# Tuning a minibinder against nucleoside 2-deoxyribosyltransferase

The target was nucleoside 2-deoxyribosyltransferase from *Falsibacillus albus*.

Target sequence: MVRVFIAAPFFSDEQIDRVHRLETALAKNPYVIDIYSARFHQNEQLPFGSHIWRKTTFEQDLKFLRRADVVVTIRDFTGDCMDSGTAFEVGYAYAMQKPIILIEEKDFPPNLMLVESLHAFFKHVEDMATYNFHQMPAIPYEGPMV

Starting binder sequence: RLSAEEMERILEKLLRAYRRLYEEDPNKISVKYGVWMLEQLLAFMRANPGGYREQIRRGFRRLVDQAAGSPAVVREVER

Every structure and binding change described here was computed, and none was measured at the bench.

## Binder helix 2 and its neighbours

Trial 1 made two mutations in the starting binder, I29L and S70T. Ile29, in helix 2, lay against the target's Phe10 and Gln42. Ser70, in a loop, rested on the target's Asp13 and hydrogen-bonded to its backbone.

The pair gave a large predicted gain and became the reference. Leu29 kept the old contacts and also reached target Arg39, while Thr70 held Asp13 as serine had. The binder's Ser30 gained a hydrogen bond to target Asp13, its Tyr33 met Phe10, and its Arg62 met Phe77. Some contacts lapsed, including a salt bridge from binder Arg61 to target Asp80. Leucine's shape may have seated the helix better, and threonine may have steadied the loop, but their contributions could not be separated.

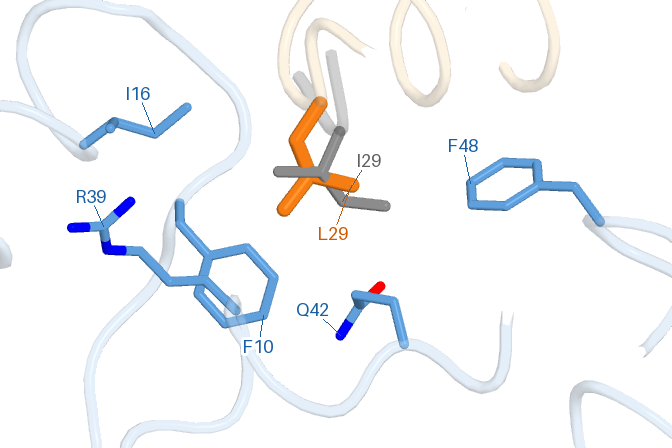
I29L beside target Phe10, Ile16, Arg39, Gln42 and Phe48, with the old side chain gray, the new one orange and target residues blue. Only one of the repeated predictions is pictured each time, with dashes for its possible hydrogen bonds; only those that persist from model to model count as bonds in the text.

Trial 2 changed helix 2 with Y33L and M37L. Tyr33 sat among the target's Phe10, Phe11, Phe48 and Trp53 and hydrogen-bonded to its Gln42, while Met37 touched Phe11.

This variant was expected to reduce affinity sharply, and it could not be placed reliably on the target. Leucine has neither tyrosine's broad ring nor its hydroxyl, so it probably left the aromatic cluster underfilled, though M37L may have contributed.

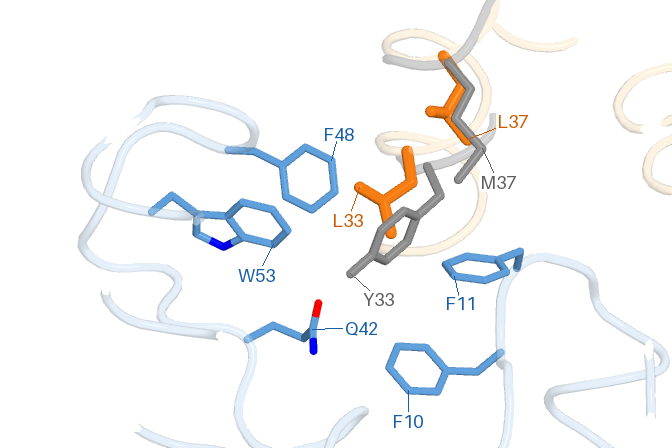
Y33L and M37L overlaid on the reference pose, with target Phe10, Phe11, Gln42, Phe48 and Trp53.

Trial 3 introduced two lysines, L29K and D65K. Leu29 had been nestled against target Phe10, Arg39 and Gln42, and Asp65 in helix 3 touched target Thr78.

The result was a large predicted loss, with no trustworthy binding mode. Lysine at 29 would put a positive charge near the target's Arg39 in place of a hydrophobic side chain. That was a plausible cause, as was the charge reversal at 65.

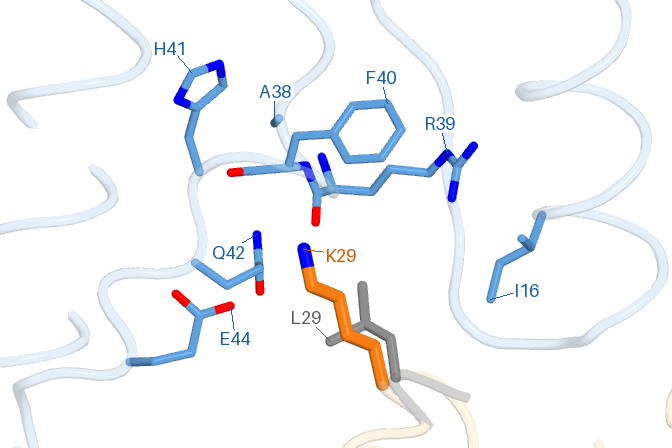
L29K overlaid on the reference pose, near target residues including Ile16, Arg39, Gln42 and Glu44.

Trial 4 combined L29Q with K32W. Leu29 again started from its place by target Phe10, Arg39 and Gln42, and Lys32, a helical turn along, leaned on target Phe48.

The variant came out far behind in the prediction, and its position on the target was uncertain. Glutamine is neutral, so charge repulsion could not explain both results at 29. A need for hydrophobic packing would fit both, although the bulky Trp32 could also have been responsible here.

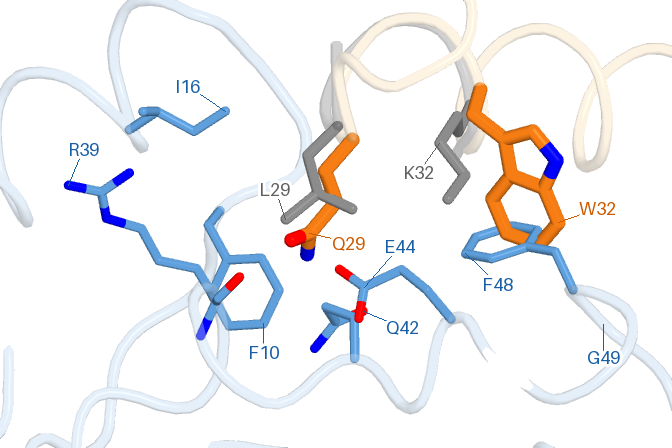
L29Q and K32W overlaid on the reference pose, with target residues including Phe10, Arg39, Gln42 and Phe48.

Trial 5 paired W36H with R62W. Trp36 in helix 2 spanned the target's Phe48, Gly49, Trp53 and Arg54, and Arg62 in helix 3 lay against target Phe77.

Together they were predicted to be harmful. His36 still met Phe48 and Gly49 but fell short of Trp53 and Arg54. Trp62 kept Phe77 and added Phe11, and the binder's Asp65 and Gln66 formed hydrogen bonds to target Thr78 and Gln15, respectively. These additions apparently did not make up for the smaller ring at 36 or the missing arginine.

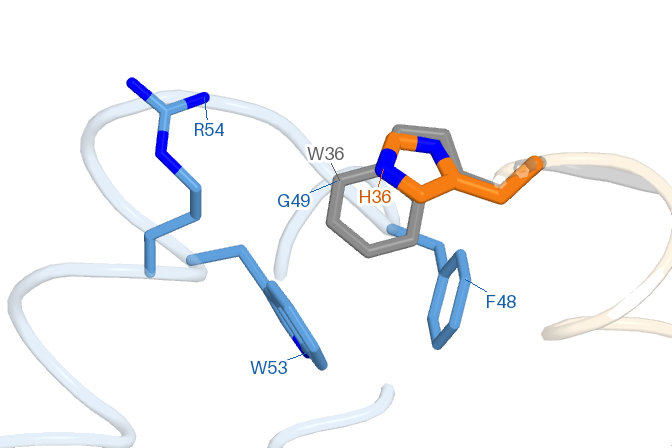
W36H with target Phe48, Gly49, Trp53 and Arg54.

## The binder around position 70 and its partners on the target

Trial 6 tested Y33V and T70N. Tyr33 occupied the target's aromatic cluster and bonded to its Gln42, while Thr70 bonded to the backbone of target Asp13.

The prediction showed a large loss and no dependable pose. Valine is even smaller than leucine and less comfortable in a helix, which supported the idea that position 33 needed a large ring. Asparagine may also have been unable to reproduce threonine's hydrogen bond geometry.

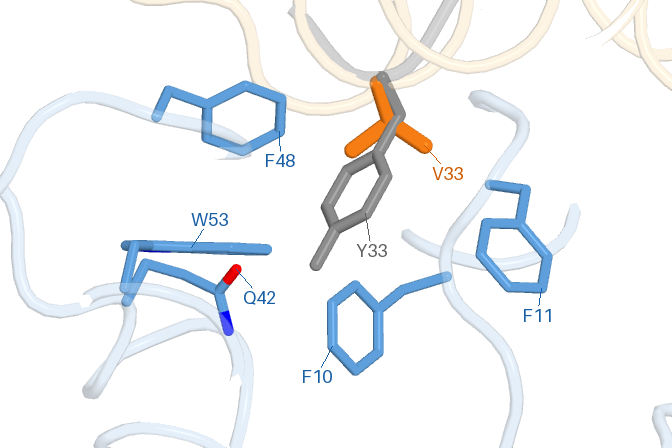
Y33V with target Phe10, Phe11, Gln42, Phe48 and Trp53.

Trial 7 brought in S30G and T70D. Ser30 touched target Ser12 and hydrogen-bonded to Asp13, the same target residue whose backbone Thr70 held.

Expected affinity dropped steeply, and the complex was not modelled with any certainty. Glycine removed a hydroxyl and probably loosened helix 2, while aspartate would bring a negative charge up to the target's Asp13. Either could have been enough.

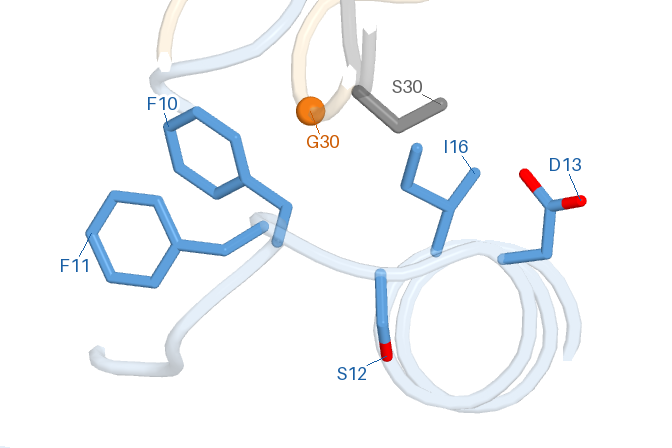
S30G with target Phe10, Phe11, Ser12, Asp13 and Ile16.

Trial 8 made W36I and T70V. Trp36 covered the target surface from Phe48 and Gly49 to Trp53 and Arg54, and Thr70 sat against target Asp13, bonded to its backbone.

This pair was predicted to be very harmful. Ile36 retained only Phe48. Val70, shaped like threonine but lacking its hydroxyl, lost the hydrogen bond and touched target Ser12 instead. Binder Pro71 came against Asp13, but the backbone bond from binder Gly69 to target Glu14 disappeared. The loss likely reflected some mix of reduced packing at 36 and disturbed hydrogen bonding around the loop.

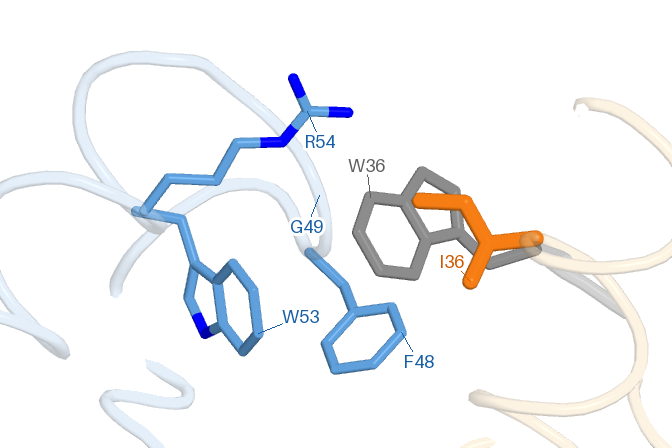
W36I with target Phe48, Gly49, Trp53 and Arg54.

Trial 9 combined K28G and G69A. Lys28, in the loop before helix 2, formed a salt bridge with target Asp13. Gly69, at the end of helix 3, made backbone-to-backbone hydrogen bonds with target Asp13 and Glu14.

The variant fell well behind in the prediction, with no reliable placement. Glycine at 28 could not supply the salt bridge. At 69, even a methyl group may have crowded the close approach of the two backbones or disfavored the conformation needed for it.

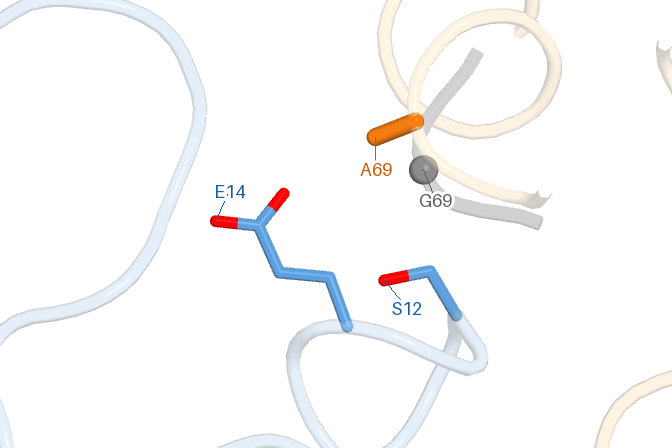
G69A overlaid on the reference pose, with target Ser12 and Glu14.

## The binder's outer helices and the flanks of the interface

Trial 10 paired L21T with M37H. Leu21 in helix 1 had no lasting contact with the target, and Met37 in helix 2 touched target Phe11.

These mutations were expected to enhance affinity, and the variant became the reference, carrying I29L and S70T with it. Thr21 stayed clear of the target, His37 kept the Phe11 contact, and binder Pro71 settled against target Asp13. Histidine's ring may have suited the phenylalanine, or Thr21 may have adjusted the helical bundle. The contacts changed too little to tell.

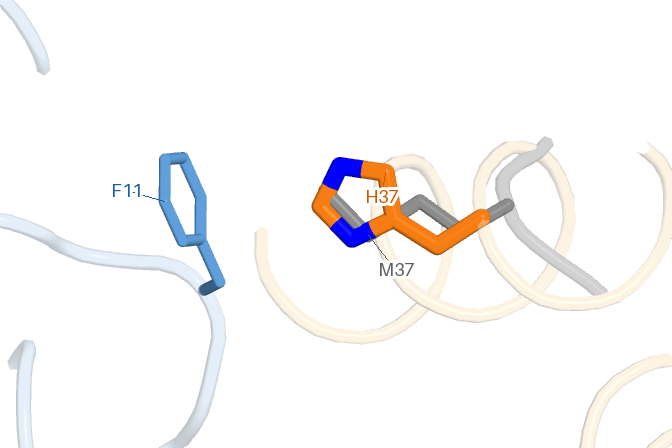
M37H next to target Phe11.

Trial 11 made E5D and E24R in helix 1, where neither glutamate consistently touched the target.

The changes were predicted to be harmless but brought no real gain, so the reference stayed. Neither new side chain engaged the target, which probably explained why even a charge reversal mattered so little.

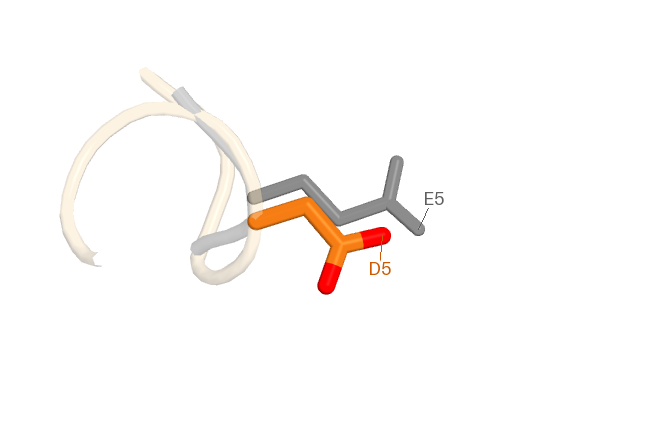
E5D, with no target residue close enough to be drawn.

Trial 12 tested K32R and D65W. Lys32 lay along target Phe48, and Asp65 touched target Thr78.

The outcome was a predicted loss. Arg32 kept the Phe48 contact, and Trp65 extended from Thr78 to target Gly79 and Asp80, so the contacts alone did not explain it. A large hydrophobic ring may have been a poor match for that polar stretch of loop, but a cost from Arg32 could not be excluded.

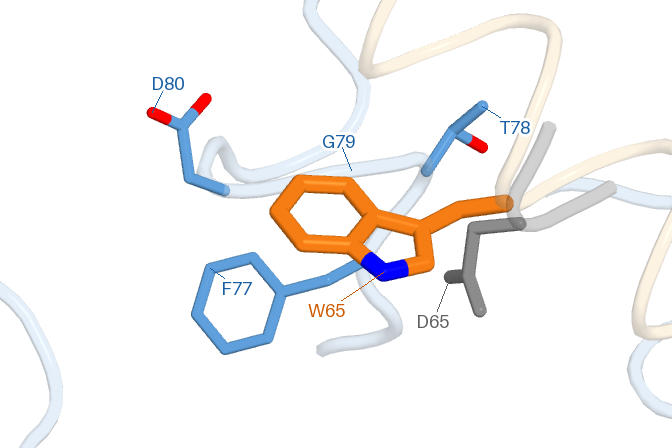
D65W with target Phe77, Thr78, Gly79 and Asp80.

Trial 13 introduced two tyrosines, K28Y and R62Y. Lys28 was salt-bridged to target Asp13, and Arg62 rested on target Phe77 and Thr78.

The variant was expected to reduce affinity greatly. Tyr28 touched Asp13 and hydrogen-bonded to it, while Tyr62 kept Phe77 but lost Thr78. Binder Ser30 gained a contact with target Phe11, and binder Gln66 a hydrogen bond to target Gln15. A neutral hydrogen bond was probably a poor substitute for the salt bridge, and both mutations removed positive charge facing an acidic target surface.

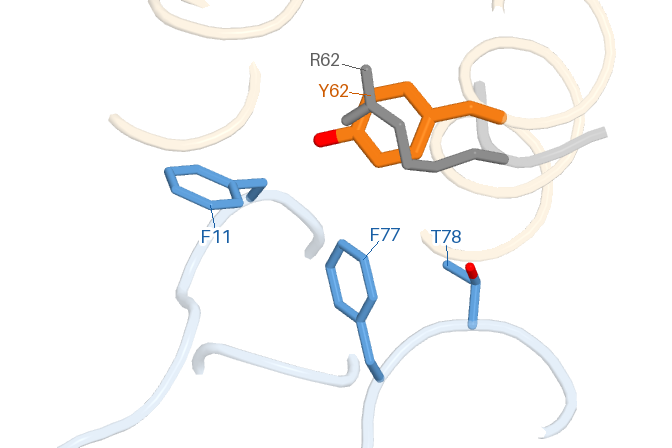
R62Y with target Phe11, Phe77 and Thr78.

Trial 14 made I10E in the binder's helix 1 and V77A in its helix 4. Neither original residue had a persistent target contact.

Predicted affinity was essentially unchanged, and the mutations were not kept. Both positions remained out of contact, the likely reason for the indifference. This did not establish that the binder's own stability was unaffected.

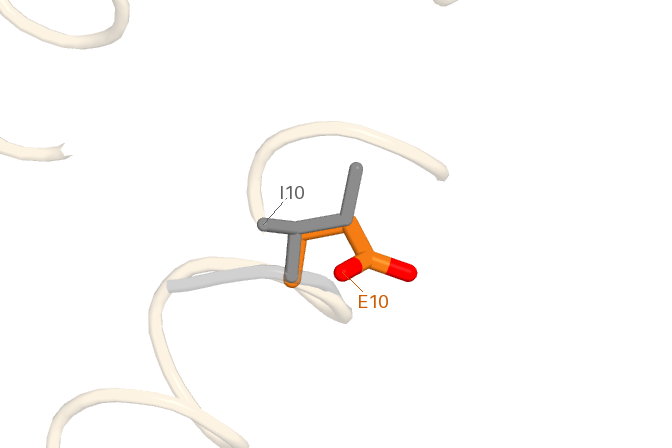
I10E, with no target residue near enough to appear.

## The target's Asp13 and aromatic cluster

Trial 15 combined K32F with T70K. Lys32 touched target Phe48, and Thr70 lay on target Asp13 and bonded to its backbone.

A large predicted loss followed, without a credible pose. Lysine near an aspartate and phenylalanine near another ring both sounded reasonable. However, Thr70 bonded to the backbone, a job that a long lysine probably could not take over. Phe32 may also have fitted poorly, as suspected for Trp32.

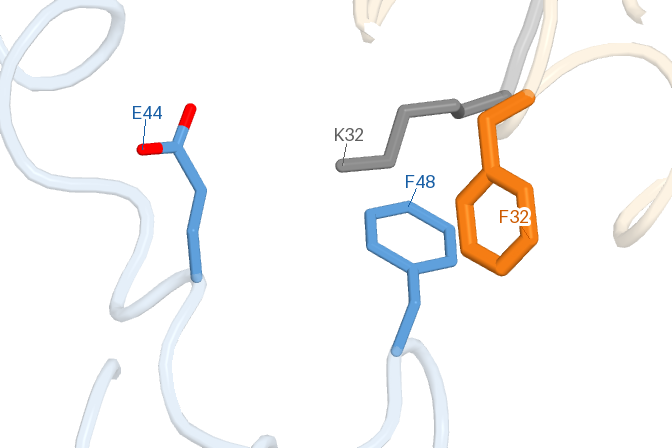
K32F overlaid on the reference pose, with target Glu44 and Phe48.

Trial 16 made G69P and P71K. Gly69 paired its backbone with those of target Asp13 and Glu14, and Pro71 in helix 4 rested against Asp13.

The variant came out far behind in the prediction. Pro69 only grazed Asp13, Lys71 found no steady partner, and the neighbouring Thr70 lost both its hydrogen bond and its packing. Binder Gln66 did pick up target Ser12. Proline has no backbone NH and is tightly constrained, so it probably distorted the turn, perhaps compounded by the change at 71.

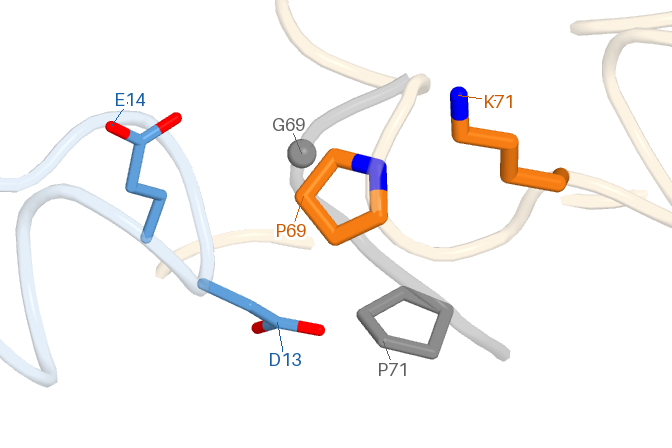
G69P and P71K with target Asp13 and Glu14.

Trial 17 paired S30D with Y33F. Ser30 touched target Ser12 and hydrogen-bonded to Asp13, while Tyr33 filled the target's aromatic cluster and bonded to its Gln42.

The pair was predicted to be strongly harmful. Asp30 touched target Phe11, Ser12 and Ile16 and bonded to the Asp13 backbone, but it also brought two negative charges close together. Phe33 preserved the aromatic contacts and still touched Gln42, without the hydrogen bond. Binder Gln66 gained contacts with target Ser12 and Thr78. Charge repulsion, the missing hydroxyl at 33, or both probably outweighed the added packing.

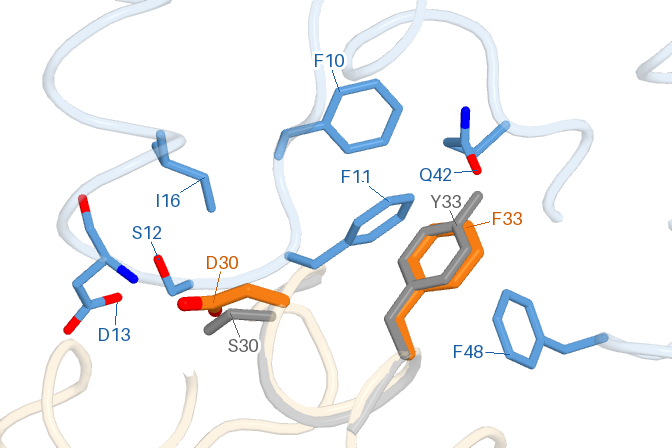
S30D and Y33F with target Phe10, Phe11, Ser12, Asp13, Ile16, Gln42 and Phe48.

## What the predictions favor at this site

The best design overall came from trial 10 and carried L21T, I29L, M37H and S70T. It was far ahead of the starting binder in the prediction, with a confidently modelled interface.

Final binder sequence: RLSAEEMERILEKLLRAYRRTYEEDPNKLSVKYGVWHLEQLLAFMRANPGGYREQIRRGFRRLVDQAAGTPAVVREVER

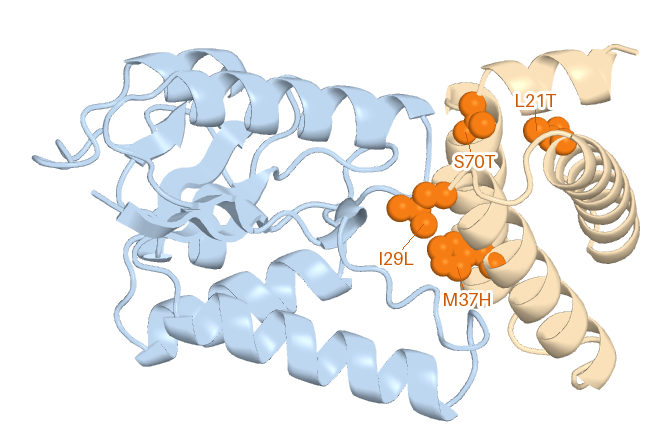
The whole final complex, with the target pale blue, the binder pale orange and side chains that differ from the start as orange spheres.

Because mutations always came in pairs, the preferences at individual positions remain inferences. Against the target's aromatic cluster, the predictions favored large rings on helix 2: Tyr33, with its hydroxyl bonded to target Gln42, and Trp36, long enough to reach target Trp53 and Arg54. Beside them, the best design had a hydrophobic leucine at 29, lysine at 32 along target Phe48, and histidine at 37 against target Phe11.

Around target Asp13 and Glu14, the predictions favored a positive charge at binder position 28, small hydroxyl-bearing residues at 30 and 70, and glycine at 69 for backbone pairing, with Pro71 alongside. At the target's Phe77 and Thr78, they favored keeping the binder's Arg62 and Asp65.

The changes to avoid, on this computed evidence, were shrinking the rings at 33 or 36, making 29 polar, placing acids beside target Asp13, disturbing the turn at 69 to 71, and putting aromatics at 28, 32, 62 or 65 merely to add contact.